User: The target is a bacterial putative Se/S carrier protein-like domain-containing protein, possibly just one domain of it: MSSHSAVLFFSNNYAIWTNKLLQKHQLDCRIIPVPRHLSSDCGYCVRIDTALRDQVVSLIESKQIEYDRVATLS

The starting binder is a nanobody: EVQLLESGGGEVQPGGSLRLSCAASGFLIDEVRIHWYRQAPGKQREWVSTIGITGVAKYAESVKGRFTISRDNAKNTLYLQMSSLRAEDTAVYYCARRSHRKPGGFVWGQGTLVTVKP

Folding the sequences together gives this model.
Amino acid sequence: MSSHSAVLFFSNNYAIWTNKLLQKHQLDCRIIPVPRHLSSDCGYCVRIDTALRDQVVSLIESKQIEYDRVATLS
Amino acid sequence: EVQLLESGGGEVQPGGSLRLSCAASGFLIDEVRIHWYRQAPGKQREWVSTIGITGVAKYAESVKGRFTISRDNAKNTLYLQMSSLRAEDTAVYYCARRSHRKPGGFVWGQGTLVTVKP
Repeated sequence: MSSHSAVLFFSNNYAIWTNKLLQKHQLDCRIIPVPRHLSSDCGYCVRIDTALRDQVVSLIESKQIEYDRVATLS
Repeated sequence: EVQLLESGGGEVQPGGSLRLSCAASGFLIDEVRIHWYRQAPGKQREWVSTIGITGVAKYAESVKGRFTISRDNAKNTLYLQMSSLRAEDTAVYYCARRSHRKPGGFVWGQGTLVTVKP
């Protein structure tokens, strides 16, 4: 399949909320630990199919969920 | 480390044009929302424009139709094309993004001065 992206947040609560929101909207996602190359801090992010990036970003912005960045994973 | 460096400011006549640049390092500019702000002498810093991860641009009402935000992902650089400049556009212009390390905070550049002569 295609590549994956990680949506990074400023708190684990945002990651948990976003994961639930995306699943409610039937957007394939799951919580993973933040990859070490993206952050030195321990925490969680939401992994998505890169093909869903724009749809996911539009949705979380519509819900005013603060996010840090969306980084493509290899 | 995350750094932002503005350039391209200068003096310009009313009605003139100027393009500002913001070179980013320590992150990929297409992975974040990134903003332009400005601060006129004696005033609070005000939001000017934002470009989102998907490329969607938003503008403050005072600059709509005159300013265009864009980015060049290959050069990791943000731009602000300013046209139809007015005296009230005189300000130090900053690029900014949310700080990963400081909740609620921003990473700012040093700023670049734009002066529109009366």

Where do they meet?

Expert: All structures here are computed, and every verdict on binding comes from prediction, not measurement. Numbering is sequential along each chain, with no antibody scheme.

In the binder's CDR1, Glu31 pairs backbones with target strand residue Val70, while Val32 and Arg33 rest on target Arg69 and Tyr67. In CDR2, Ile53 and Thr54 meet a target helix bearing Arg53, Asp54 and Val57. In CDR3, Arg97 and Arg98 form salt bridges with target Asp68 and Glu66, and His100 reaches a target loop at Ser39.

User: What does D30M/H100S/G104F do?

Expert: Computed binding goes up sharply, and this mutant becomes the incumbent, the design that further changes build on. Binder His100 hydrogen-bonds to target Ser39 and Asp68; the smaller Ser100 bonds to Asp68 and Arg69 and pairs backbones with target Asp41. Binder Phe104 lies against target Phe10 and Asp41, where glycine has no lasting contact, and binder Arg101 gains a salt bridge to Asp41. Binder position 30 only grazes target Arg53 either way. A better-seated CDR3 is the likely cause, though no single change is isolated.

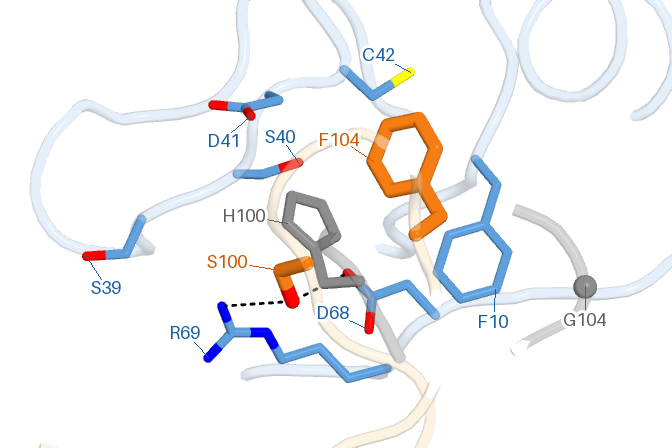
H100S/G104F, with old side chains gray, new ones orange, and target residues including Phe10, Asp41 and Asp68 blue. Each close-up shows one of several predicted models, with close polar atoms joined by dashes; the text goes by what most predictions agree on, which may be fewer bonds.

User: And S100H/K102N?

Expert: The modelled interaction gets much weaker. Binder His100 leans on target Asp68 without serine's hydrogen bonds, and binder Asn102 loses lysine's packing and backbone hydrogen bond with target Asp41. Both changes may loosen the hold on that target loop.

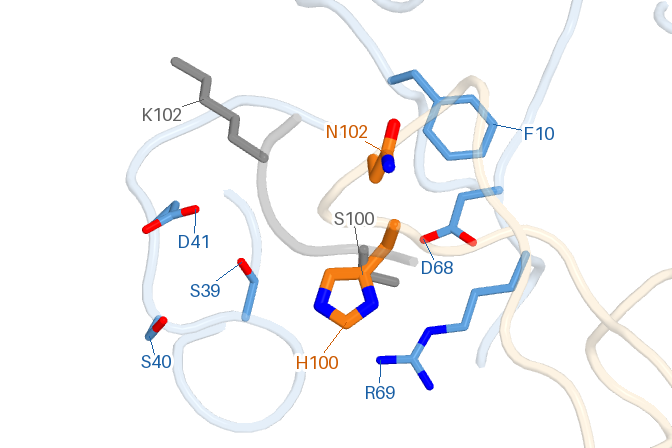
S100H/K102N beside target Ser40, Asp41 and Asp68.

User: How about R33K/G52D?

Expert: It ranks higher and becomes the incumbent. Binder Lys33 keeps arginine's contact with target Tyr67 and adds a salt bridge to target Glu61. Binder Asp52 puts a like charge near Glu61, which glycine only brushes. The bridge may outweigh that repulsion, or the aspartate may help position the lysine.

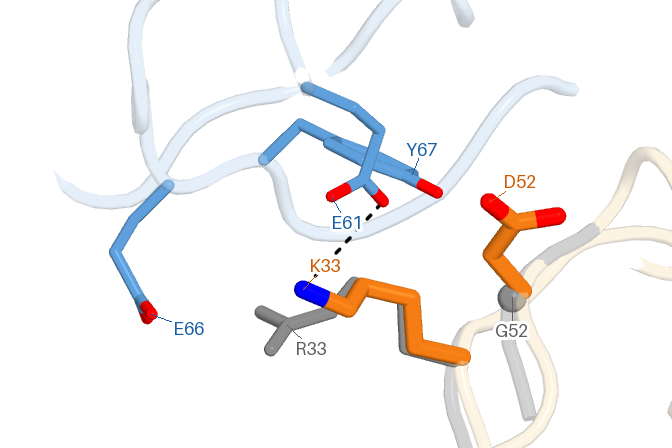
R33K/G52D with target Glu61, Glu66 and Tyr67.

User: What happens with M30S/I34S?

Expert: The calculation favors it, so both CDR1 serines carry forward. Binder position 30 still only grazes target Arg53, and position 34 has no lasting target contact before or after. The contacts do not explain the gain.

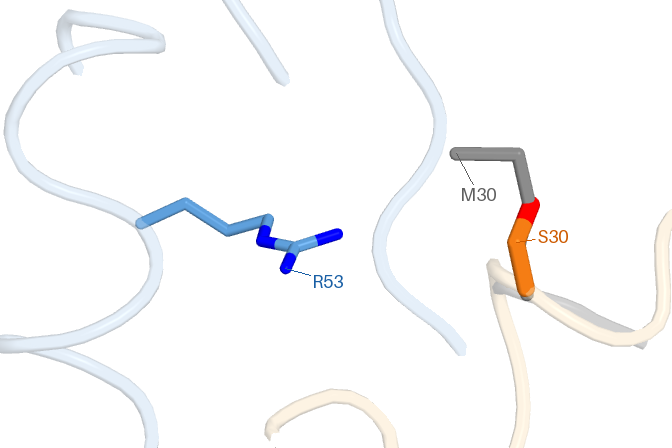
M30S next to target Arg53.

User: And D52S/S100H?

Expert: Computed binding goes down steeply. Binder Ser52 removes the like charge near target Glu61, yet binder Lys33 loses its bridge there, consistent with aspartate helping to position it. Binder His100 still bonds to target Asp68, but both it and binder Lys102 lose their backbone bonds to target Asp41.

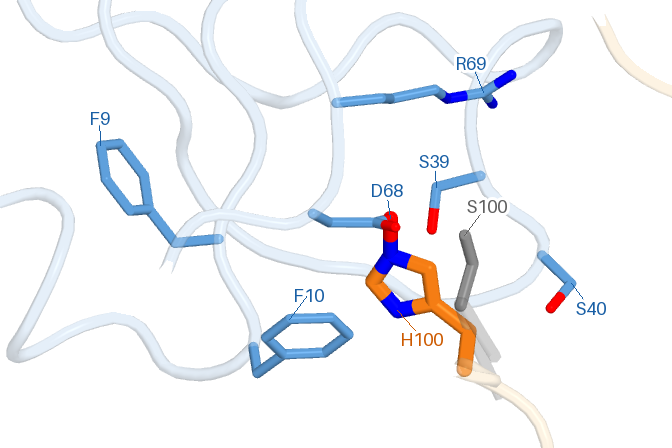
S100H among target Ser39, Ser40, Asp68 and Arg69.

User: What about R101F/F104L?

Expert: This mutant ranks far lower. Binder Phe101 touches target Ser39 but cannot supply arginine's salt bridge to target Asp41. Binder Leu104 loses the ring's contacts with target Phe10 and Asp41, suggesting that hydrophobicity alone is not enough here.

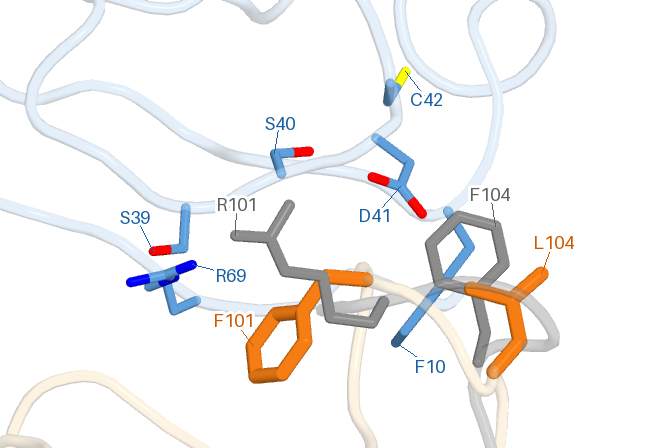
R101F/F104L near target Phe10, Ser39 and Asp41.

User: How does R97S/S100V fare?

Expert: It is strongly disfavored by the calculation, which finds no reliable placement for the binder. In the incumbent, binder Arg97 and Ser100 both engage target Asp68. Removing a positive charge and a hydroxyl together plausibly leaves that carboxylate short of partners.

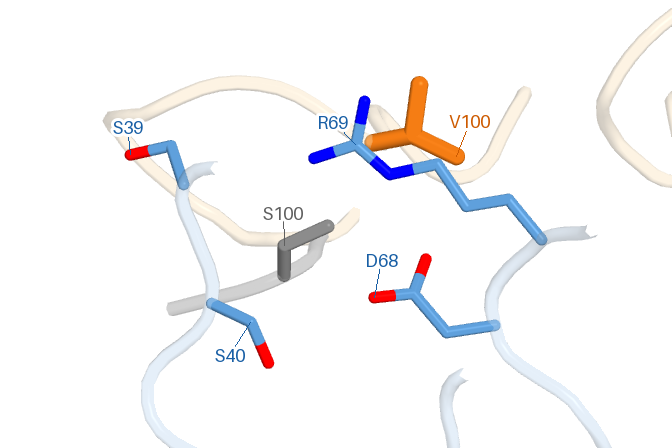
S100V laid onto the earlier design's pose, with target Ser40, Asp68 and Arg69.

User: And V32L/R97I/S100D?

Expert: It ranks far below the incumbent, and its docking is too uncertain to give contacts. Binder Ile97 cannot form arginine's bridge to target Asp68, and binder Asp100 might repel that same acid. Binder Leu32 adds bulk where valine meets target Arg69, with unknown effect.

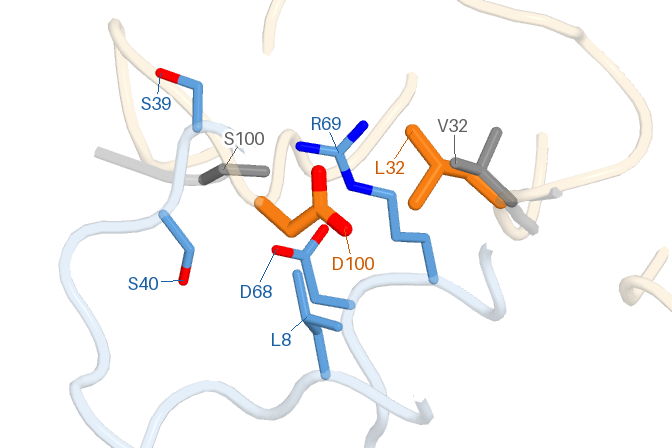
V32L/S100D laid onto the earlier design's pose, near target Asp68 and Arg69.

User: What does K33F/I53E give?

Expert: A much weaker modelled interaction, with no trustworthy arrangement of the complex. Binder Phe33 lacks the charge that pairs with target Glu61. Binder Glu53 would bring a charge to where isoleucine covers target Val57 and Val70, probably a costly place to bury one.

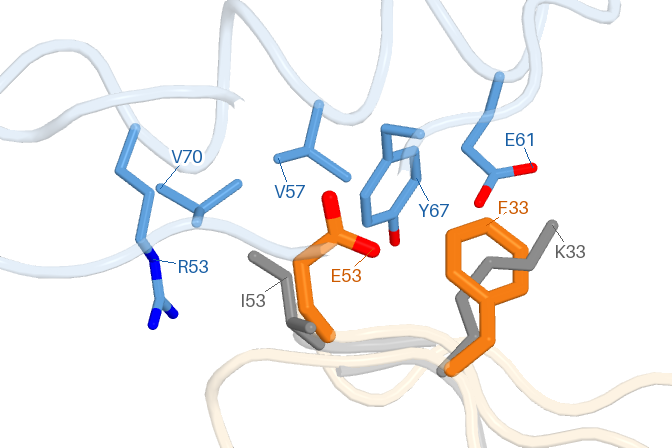
K33F/I53E overlaid on the earlier design's pose, with target Val57, Glu61 and Val70.

User: What about D52E/R97K/K102L?

Expert: Computed binding goes down a long way. The longer binder Glu52 now presses against like-charged target Glu61. Binder Lys97 scarcely reaches target Asp68, losing arginine's salt bridge, and binder Leu102 and Ser100 both lose backbone bonds to target Asp41. Keeping the charges at 52 and 97 does not keep the contacts the same.

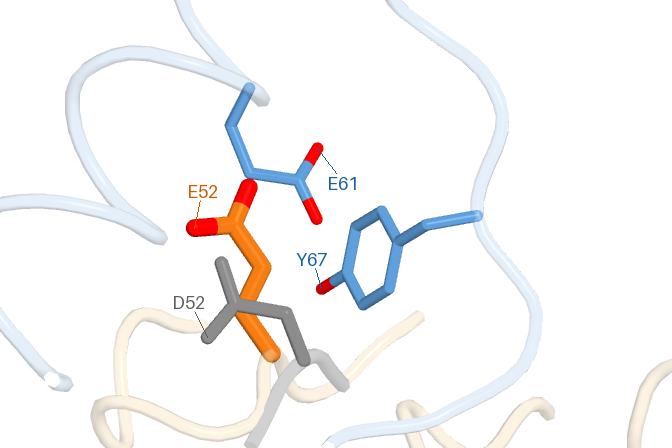
D52E beside target Glu61 and Tyr67.

User: And E31L/V32H?

Expert: The calculation heavily disfavors it. Binder Leu31 keeps the backbone bond to target Val70 but loses glutamate's packing against Val70 and Ala71. Binder His32 meets target Arg69 as valine does, while binder Arg97 loses its bridge to target Asp68. Changes in CDR1 can apparently disturb CDR3.

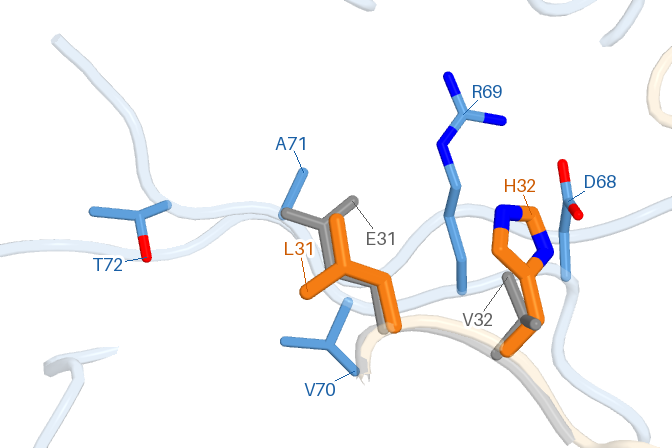
E31L/V32H along target Arg69, Val70 and Ala71.

User: How does I53M/R98Y compare?

Expert: It ranks much lower, and the binder cannot be placed with confidence. Binder Arg98 rests on target Phe10 and bridges to target Glu66; tyrosine could imitate the packing but not the charge. Flexible methionine at binder position 53 may also fit target Val57 and Val70 less well than isoleucine.

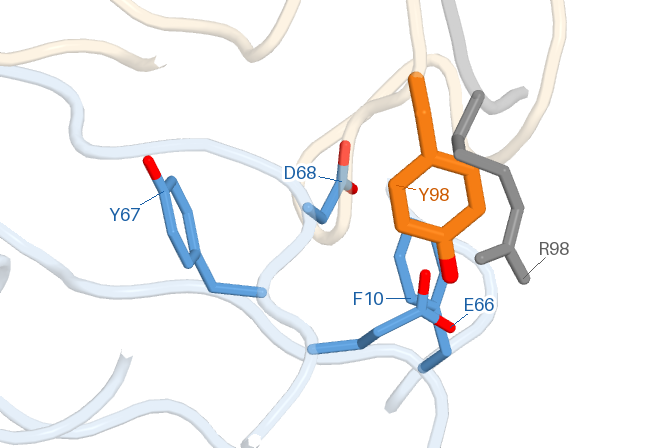
R98Y laid onto the earlier design's pose, with target Phe10 and Glu66.

User: What happens with S100K/R101Y?

Expert: The modelled interaction gets weaker. Binder Lys100 lies against target Phe10, giving up serine's bonds to target Asp41 and Asp68. Binder Tyr101 replaces the salt bridge to Asp41 with a hydrogen bond, which may compensate in part, but binder Lys102 loses hold of that residue.

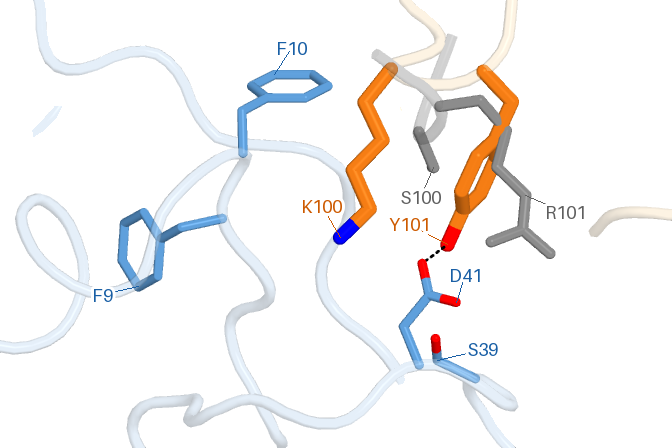
S100K/R101Y near target Phe10 and Asp41, with the old binder laid onto the new pose.

User: And K33R/S100H?

Expert: Computed binding goes down greatly. Binder Arg33 preserves the bridge to target Glu61, though not the contact with Tyr67. Binder His100 bonds to target Ser39 and Asp68, but it and binder Lys102 part from target Asp41, and binder Phe104 leaves target Phe10. Histidine's own bonds seem a poor trade for that network.

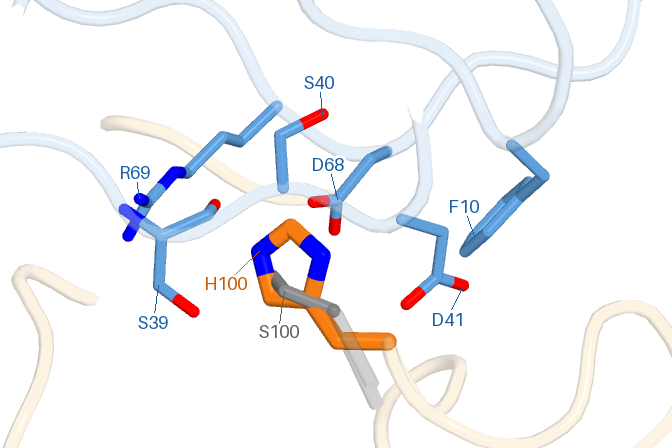
S100H with target Ser39, Asp41 and Asp68.

User: What about I53V/S100H?

Expert: This mutant ranks far lower. Binder Val53 keeps target Val57 and Val70 but exchanges target Arg53 for Tyr67. Binder His100 touches target Asp41 with neither of serine's hydrogen bonds, and binder Lys102 detaches. The recurring losses point toward histidine, although it is never changed alone.

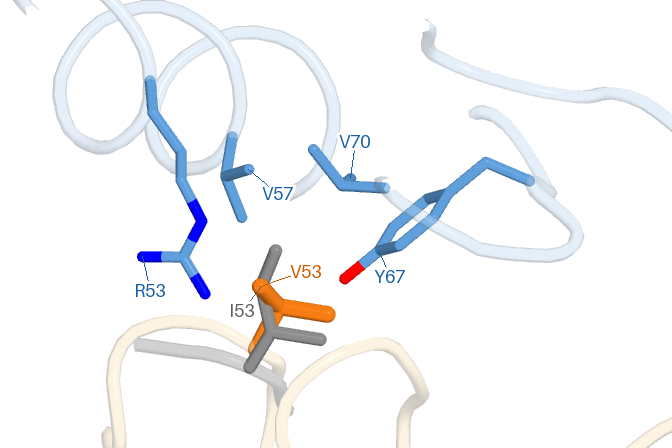
I53V amid target Arg53, Val57, Tyr67 and Val70.

User: How about R98D/S100T?

Expert: It is strongly disfavored by the calculation, and no dependable complex emerges. Binder Asp98 reverses the charge that pairs with target Glu66, likely turning attraction into repulsion. Binder Thr100 keeps a hydroxyl for target Asp68, but its extra methyl might crowd the loop.

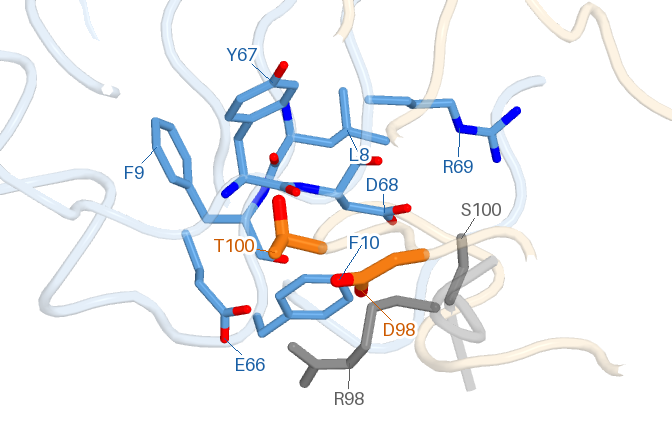
R98D/S100T overlaid on the earlier design's pose, with target Phe10, Glu66 and Asp68.

User: And D52T/I53R/F104R?

Expert: The modelled interaction gets far weaker, with the binder's position unresolved. Arginines replace two hydrophobic binder residues, one against target Val57, Val70 and the positive Arg53, the other against target Phe10. Both sites seem ill suited to that charge. Binder Thr52 also removes the acid that may steady binder Lys33.

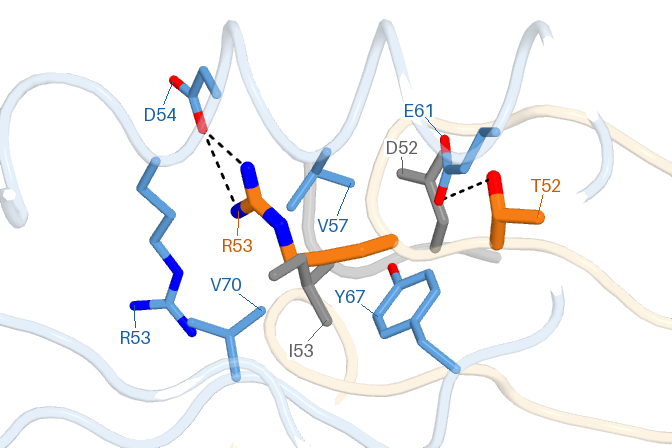
D52T/I53R with target Arg53, Val57 and Glu61.

User: What does I53V/F104I do?

Expert: Computed binding goes down sharply. Binder Val53 trades packing against target Arg53 for a backbone hydrogen bond and picks up target Tyr67. Binder Ile104 keeps target Phe10 but loses Asp41, while binder Ser100 actually gains contacts. The contacts explain so large a drop poorly; the smaller side chains may fill their sites less well.

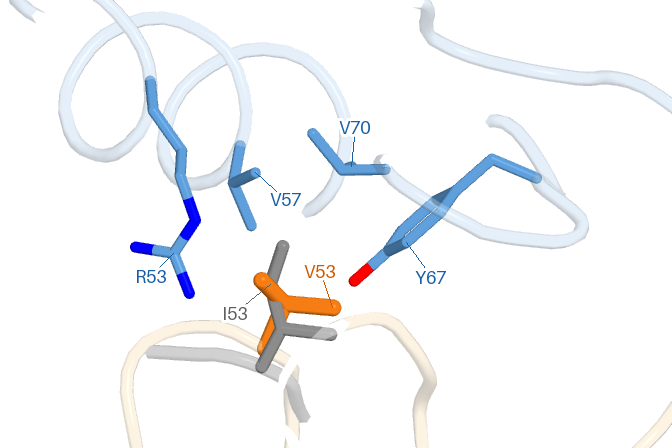
I53V facing target Arg53, Val57, Tyr67 and Val70.

User: Which design comes out best overall?

Expert: The incumbent carrying D30S/R33K/I34S/G52D/H100S/G104F relative to the start. It ranks far higher than the starting nanobody, and its interface is predicted with confidence: EVQLLESGGGEVQPGGSLRLSCAASGFLISEVKSHWYRQAPGKQREWVSTIDITGVAKYAESVKGRFTISRDNAKNTLYLQMSSLRAEDTAVYYCARRSSRKPFGFVWGQGTLVTVKP

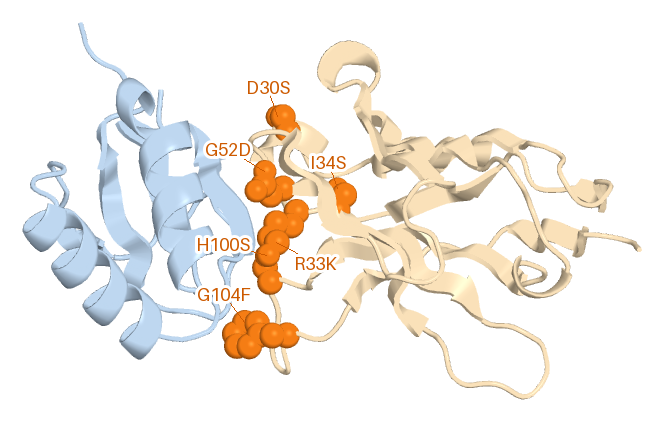
The whole final complex, with the target pale blue, the binder pale orange, and side chains that differ from the start as orange spheres.

User: So what does this target want from a binder?

Expert: The predictions favor positive binder side chains facing the target's acids: Lys33 at Glu61, Arg97 at Asp68, Arg98 at Glu66 and Arg101 at Asp41. They favor a small, polar binder Ser100, which bonds to target Asp68 and joins binder Lys102 in backbone bonds to target Asp41.

For packing, they prefer binder Ile53 against target Val57 and Val70, and aromatic binder Phe104 against target Phe10, with binder Glu31 and Val32 along the target strand. Binder Asp52 is accommodated despite the nearby target Glu61.

They disfavor mutants that enlarge binder position 100, remove the CDR3 arginines, or put charged or smaller side chains at 53 and 104. Because every mutant combines changes, each of these single-position preferences remains an inference.